Designing a minibinder against a MoaD/ThiS family protein

A tryptophan on a strand is the landmark of this site on a MoaD/ThiS family protein from an Acidobacteriota bacterium. The site also takes in a short hydrophobic stretch near the N-terminus and a C-terminal tail ending in two glycines. All structures and outcomes here are model predictions, and none comes from an experiment.

Target sequence: MIELEYNLMLAELAGKSGETLDIGASLPLPELEARLGFPPDSVGMLLINGAWAPLDSVIKDGDFVQLYPHMEGG

Starting binder, 89 residues: EKKYFFKNPKTGKALKLFEPLLKPAGAEIVVAAESEEGLPLFLFAYNEKDADKIDMDEVLSEPGFDFYFYLYKGFIYLAIQANEEFNSQ

Predicted structure:
Amino acid sequence: MIELEYNLMLAELAGKSGETLDIGASLPLPELEARLGFPPDSVGMLLINGAWAPLDSVIKDGDFVQLYPHMEGG
Amino acid sequence: EKKYFFKNPKTGKALKLFEPLLKPAGAEIVVAAESEEGLPLFLFAYNEKDADKIDMDEVLSEPGFDFYFYLYKGFIYLAIQANEEFNSQ
């Protein structure tokens, strides 16, 4: 099981602020996005267990995952 | 008041460099993190009413960092992301 936190507009997209999800041993971020029903490239900043992670990271069983949308200049 | 413990001393120094951006009343640190390689990431939040108290021109000129703004539900979020030049500093 992983623990997911949806931040900013991603909480509206998911319809919730967080959840626990069974992903098996591991799941790459793009596949997690597809599992959640998010459009591709919805996540712009990724934190895994409090650490800033690249968007090509593989999420592993037991991770605490914080998802932020892309942030663009205004 | 939150204390941060970073593996890379440069992350703590970077946070201190940007501390003046937190002087507007109600400014908050939403994220203060580092990558496995020690690259800092900060996310600051401000009430939208305080937008004129943030010196955007000086922020956007700091080498080694990219800056992004995001408006959401009455708050301004400033993302400060170390880039490829950070370790050259």

The binder presents a face built from four strands. Each swap changes a binder residue and is made on, and compared with, the best design so far.

Trial 1. The predicted effect of S35F on binding is a large reduction. Binder Ser35, on the first strand, rests against target Trp52. Phenylalanine keeps that contact and reaches target Ala53 and Pro54, while the third strand gains contacts with the target's tail. The added contacts do not explain the loss, though a bulky ring may be hard to accommodate here.

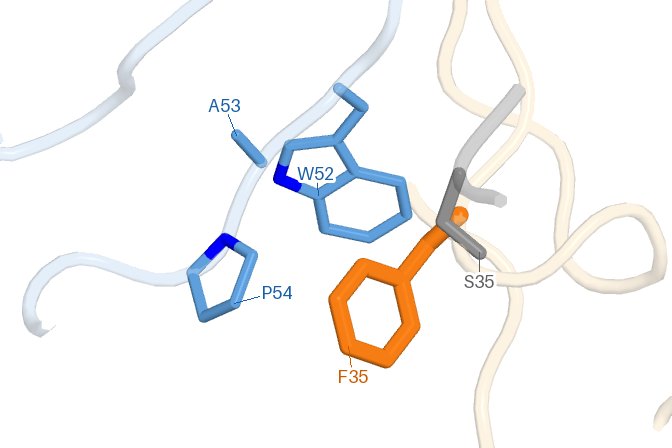
S35F beside target Trp52, Ala53 and Pro54, with the old side chain gray, the new one orange and target residues blue. Here and below, any dashes link polar atoms that lie close in one sampled model; a bond that most other predictions lack is treated as absent in the text.

Trial 2. Once Y72V is introduced, the modelled interaction weakens sharply. Binder Tyr72, on the third strand, lies against target Leu8, Met9 and Glu12 and hydrogen bonds to Glu12 and the Leu8 backbone. With valine, the binder has no reliable placement. A short, branched side chain probably cannot cover the patch as the ring does.

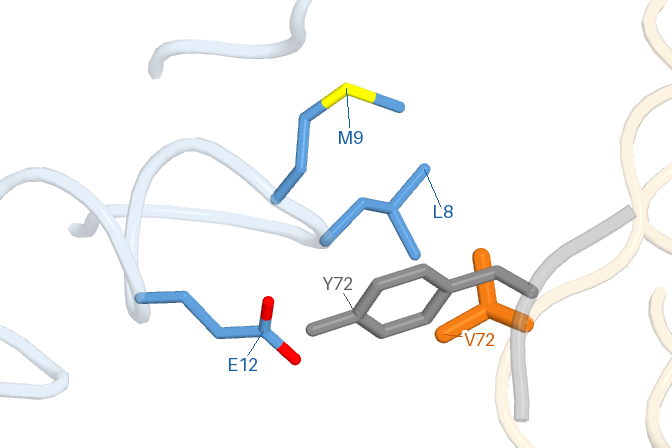
Y72V with target Leu8, Met9 and Glu12.

Trial 3. A82I, on the fourth strand, is predicted to disfavor binding. Binder Ala82 only grazes target Trp52, and isoleucine makes no lasting contact with the target. The third strand gains backbone hydrogen bonds to the target's tail, but binder Ser35 loses touch with Trp52. The extra bulk may disturb its neighbors without adding useful packing.

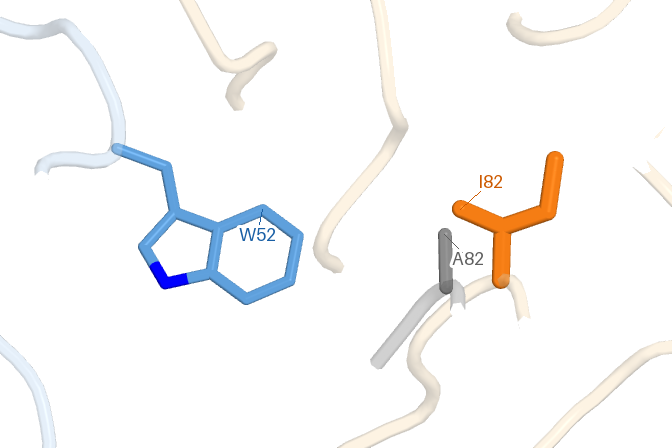
A82I near target Trp52.

Trial 4. Honestly, the Y72I mutant looks like a long step backward in the prediction. The binder again has no dependable pose once the tyrosine leaves target Leu8, Met9 and Glu12. Isoleucine is larger than valine and strongly hydrophobic, which suggests that this patch needs a particular shape as well.

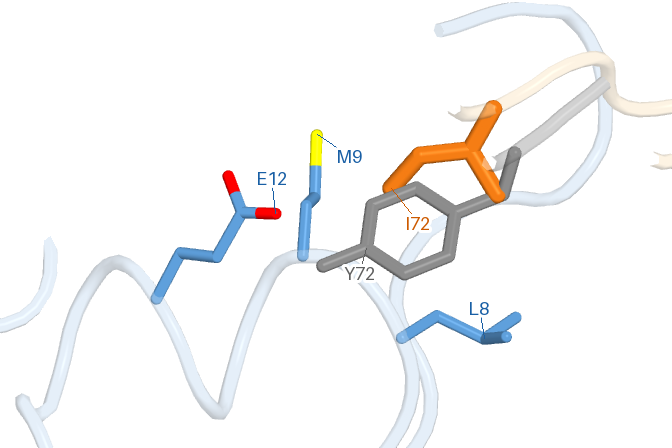
Y72I with target Leu8, Met9 and Glu12.

Trial 5. The effect of L41W on computed binding is a reduction. Binder Leu41, on the second strand, sits against target Met45 and Trp52. Tryptophan keeps these and adds target Leu47 and Tyr68, with new tail contacts elsewhere, but binder Val31 loses its hold on Leu47. The indole may be crowding a space that Val31 already serves.

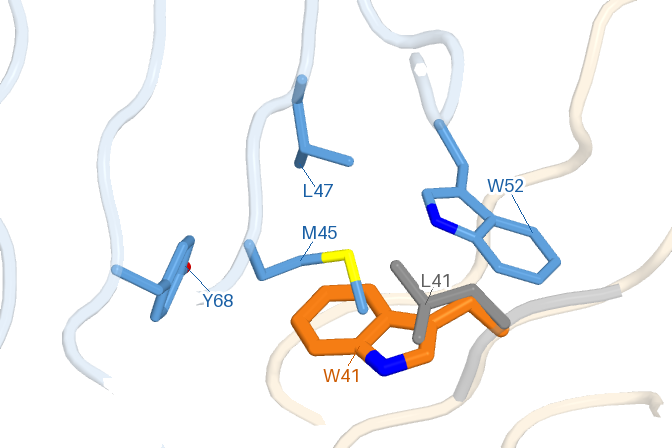
L41W among target Met45, Leu47, Trp52 and Tyr68.

Trial 6. With Y70W in place, the predicted interaction weakens greatly. Binder Tyr70, on the third strand, nestles against target Leu8, Pro69 and Met71, and tryptophan touches the same residues. The contacts give no reason for the drop, but the larger rigid ring may fit poorly between Leu8 and the tail.

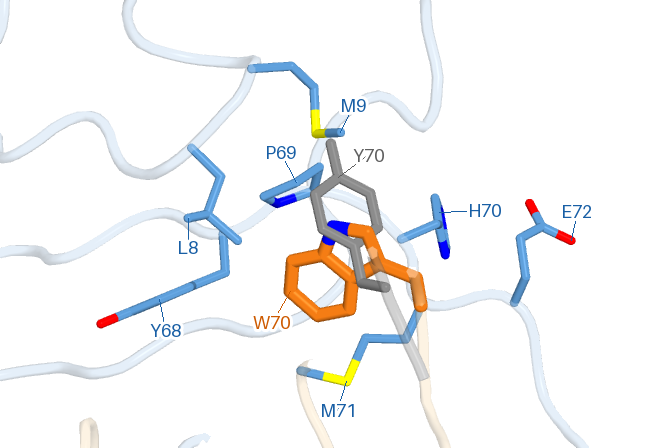
Y70W with target Leu8, Met9 and the stretch from Tyr68 to Glu72.

Trial 7. K2R, in a loop at the binder's N-terminus, favors binding in the model. Neither lysine nor arginine makes steady contact with the target, and the positive charge is unchanged. A backbone hydrogen bond appears between binder Phe69 and target Glu72, but any link to the swap is indirect and unexplained. This becomes the best design so far.

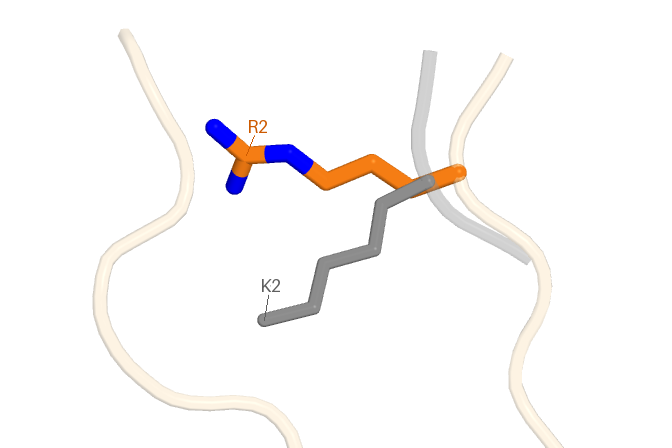
K2R, with no target residue close enough to be drawn.

Trial 8. The double mutant L39V and L41V looks like a step backward for predicted binding. Both binder leucines, on the second strand, lean on target Trp52. Val39 only brushes it, while Val41 keeps Trp52 but no longer reaches target Met45. Shorter side chains probably loosen this hydrophobic cluster, though neither swap can be blamed alone. Arg2 remains the only change carried forward.

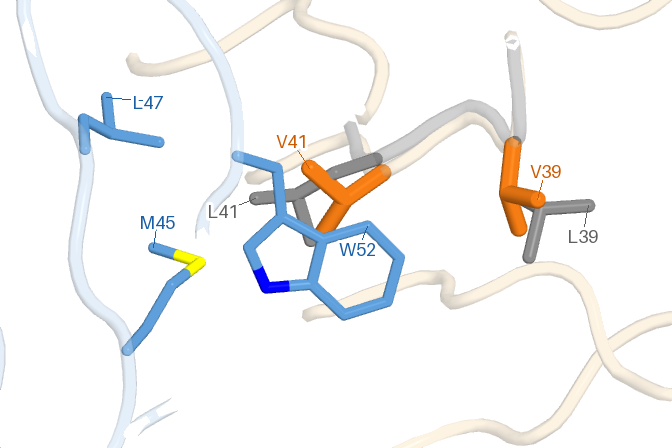
L39V and L41V with target Met45, Leu47 and Trp52.

Trial 9. The combined effect of N8D and V31K on predicted binding is a large reduction. Binder position 8 is in a loop and has no steady target contact with either residue. Binder Val31, on the first strand, touches target Leu47 and Tyr68, whereas lysine keeps only Leu47. A charge on this hydrophobic patch is a plausible cause, but the swaps are not tested separately.

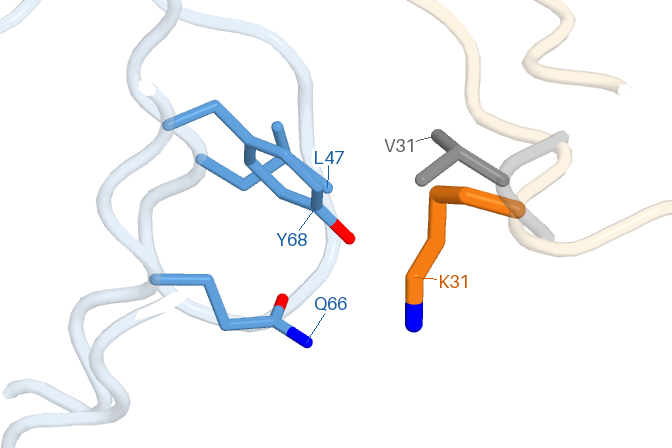
V31K with target Leu47, Gln66 and Tyr68.

Trial 10. Once Y70M and Q81K are introduced together, the modelled interaction strengthens. Binder Met70 keeps the tyrosine's contacts with target Leu8, Pro69 and Met71 and adds Met9. On the fourth strand, Lys81 keeps the glutamine's contact with target Trp52 and adds Met45. Binder Tyr77 also reaches target Met71. Long, flexible side chains may mold well to these surfaces, although the credit cannot be divided. Both swaps join Arg2 in the best design so far.

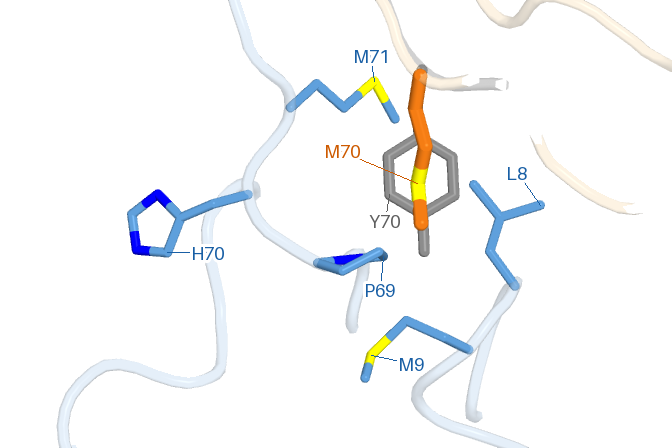
Y70M with target Leu8, Met9, Pro69, His70 and Met71.

Trial 11. Y68N, on the third strand, is expected to disfavor binding. Binder Tyr68 now lies along target Met71, Glu72 and Gly73, while asparagine touches only Met71. Binder Phe67 loses its backbone hydrogen bond to target Gly74, and binder Met70 and Tyr77 each give up some packing, despite new contacts from binder Leu43 and Ala79. The broad ring likely helps seat the tail.

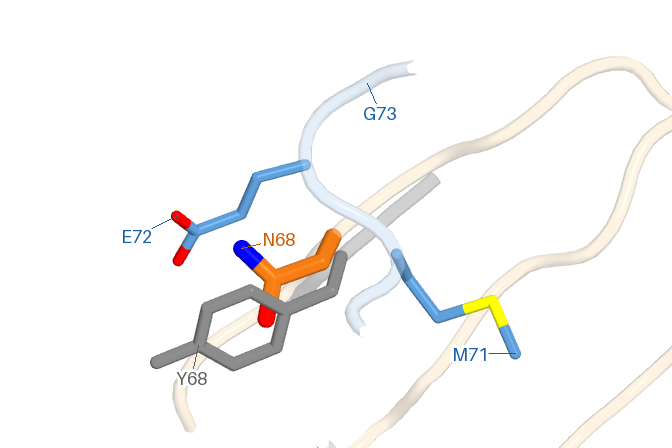
Y68N with target Met71, Glu72 and Gly73.

Trial 12. The Y77G mutant looks like a major step backward in the computation. Binder Tyr77, on the fourth strand, contacts target Leu8 and Met71. With glycine, no convincing complex emerges. Removing the side chain takes away that packing and may also destabilize the strand, since glycine is a poor sheet former.

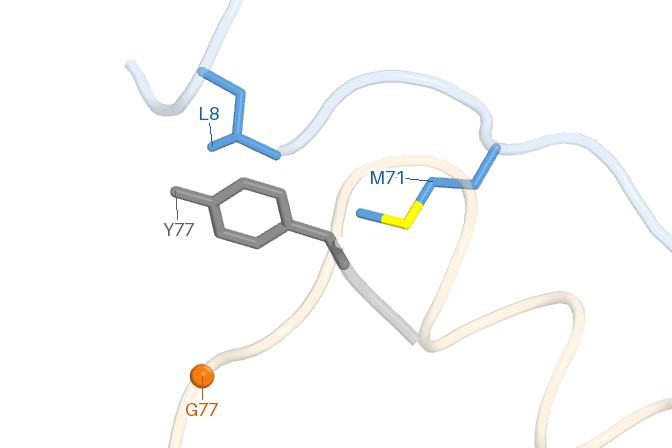
Y77G laid onto the earlier design's pose, with target Leu8 and Met71.

Trial 13. The predicted effect of K81Y on binding is a reduction. Tyrosine touches target Met45 and Trp52 just as binder Lys81 does, and binder Val30 gains a contact with target Tyr68. The contacts leave the decline unexplained, though lysine's flexibility or charge may matter.

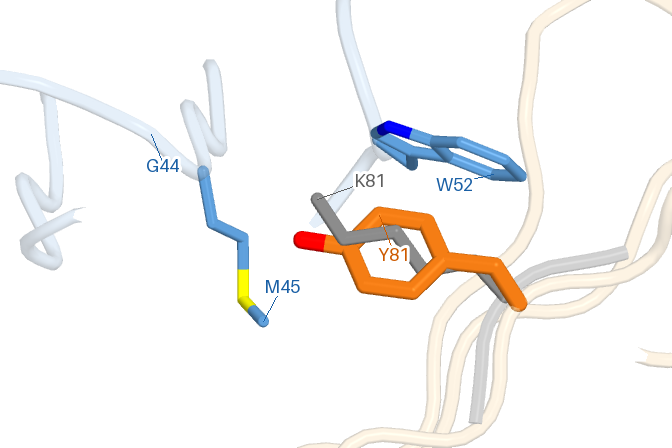
K81Y with target Gly44, Met45 and Trp52.

Trial 14. After E34Q, the computed interaction weakens. Binder Glu34, on the first strand, forms a backbone-to-backbone hydrogen bond with target Trp52, and glutamine preserves it. The swap removes a negative charge, but no change in contacts accounts for the result.

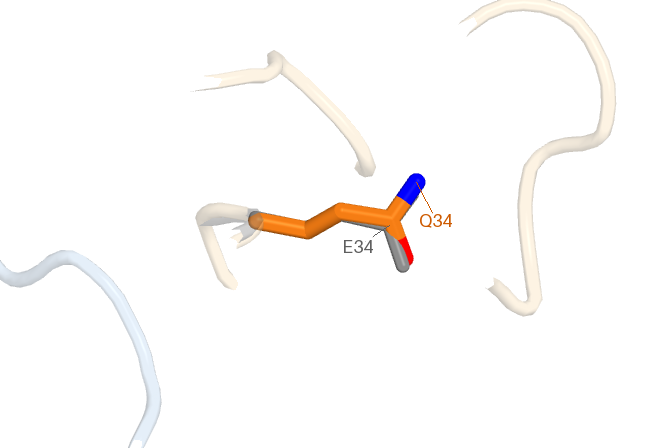
E34Q, with no target residue close enough to be drawn.

Trial 15. Y72F, within the binding face, is predicted to favor binding. Phenylalanine keeps the packing against target Leu8, Met9 and Glu12 and gives up the tyrosine's hydrogen bonds. The ring therefore seems to be what counts, and the hydroxyl may not repay the cost of shedding its water. Phe72 is carried into the best design so far.

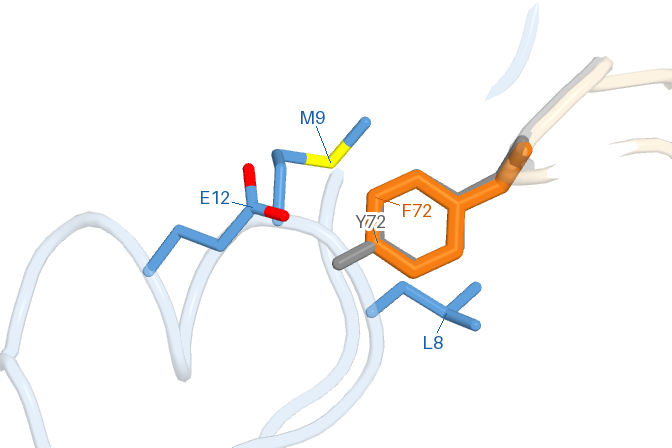
Y72F with target Leu8, Met9 and Glu12.

Trial 16. Honestly, the F72M mutant looks like a big step backward in the model. Without binder Phe72 against target Leu8, Met9 and Glu12, the pose becomes uncertain. Methionine has the length that valine and isoleucine lack, so the likely requirement is a flat, rigid aromatic ring.

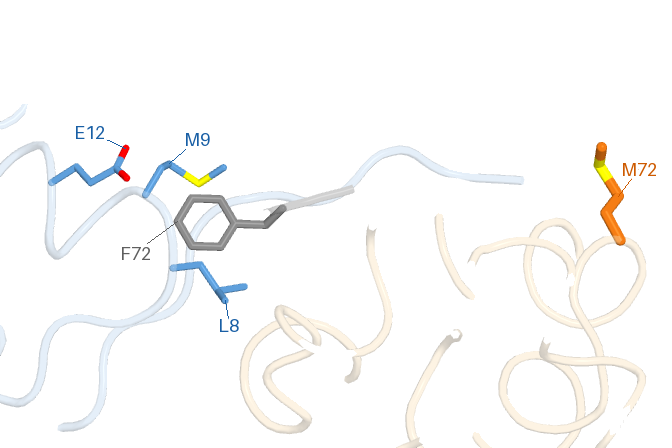
F72M laid onto the earlier design's pose, with target Leu8, Met9 and Glu12.

Trial 17. The joint effect of Y68A and K81Q on predicted binding is a large reduction. Binder Ala68 keeps target Met71 but loses Glu72 and Gly73. Binder Lys81 by now hydrogen bonds to the backbone of target Gly44; glutamine loses that bond and the Met45 contact, retaining only Trp52. Binder Ser35 regains its contact with Trp52. Both swaps remove contacts, so either may contribute.

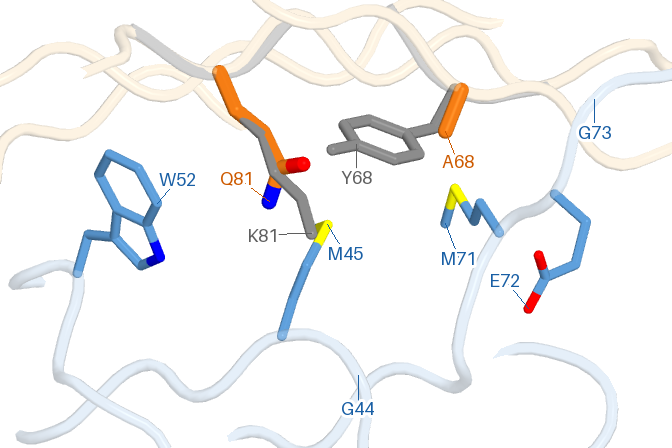
Y68A and K81Q with target Gly44, Met45, Trp52, Met71, Glu72 and Gly73.

The best design overall comes from trial 15 and carries K2R, Y70M, Y72F and Q81K. It is predicted to bind far better than the starting binder, with a confidently modelled interface.

Final sequence: ERKYFFKNPKTGKALKLFEPLLKPAGAEIVVAAESEEGLPLFLFAYNEKDADKIDMDEVLSEPGFDFYFMLFKGFIYLAIKANEEFNSQ

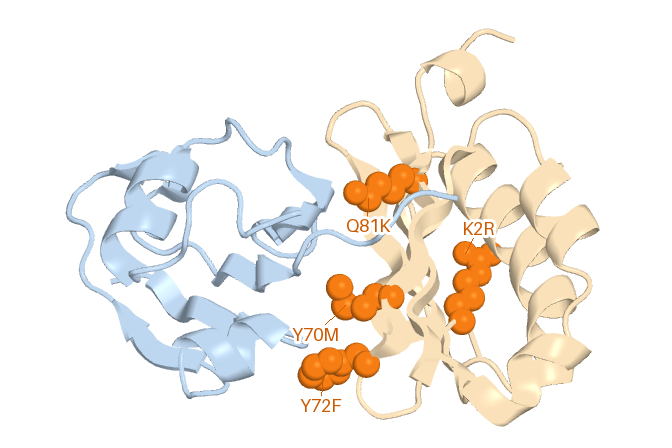
The whole final complex, with the target pale blue, the binder pale orange and the side chains that differ from the start as orange spheres.

At target Leu8, Met9 and Glu12, the predictions favor an aromatic ring at binder position 72, with phenylalanine ahead of tyrosine. Binder Tyr77 supports it against Leu8, and binder Lys73 forms a salt bridge with Glu12, although that residue is never varied. Along the target's tail, they favor binder Tyr68 and a flexible Met70, the latter tested only alongside Lys81. Binder Leu43 touches target Tyr68 and Met71, while the backbones of binder Phe67 and Phe69 pair with target Gly74 and Glu72.

Around target Met45, Leu47 and Trp52, the predictions favor medium-sized hydrophobic side chains, namely binder Val31, Leu39 and Leu41, together with Glu34 and a long Lys81 that reaches the target's Gly44 backbone. Arg2 is preferred for reasons the contacts do not reveal. The models argue against non-aromatic residues at binder position 72, small ones at 68 and 77, extra bulk at 35, 41, 70 and 82, tyrosine at 81 and, less certainly, a charge at 31. Several larger side chains touch more of the target yet fare worse, so fit appears to matter more than added contact.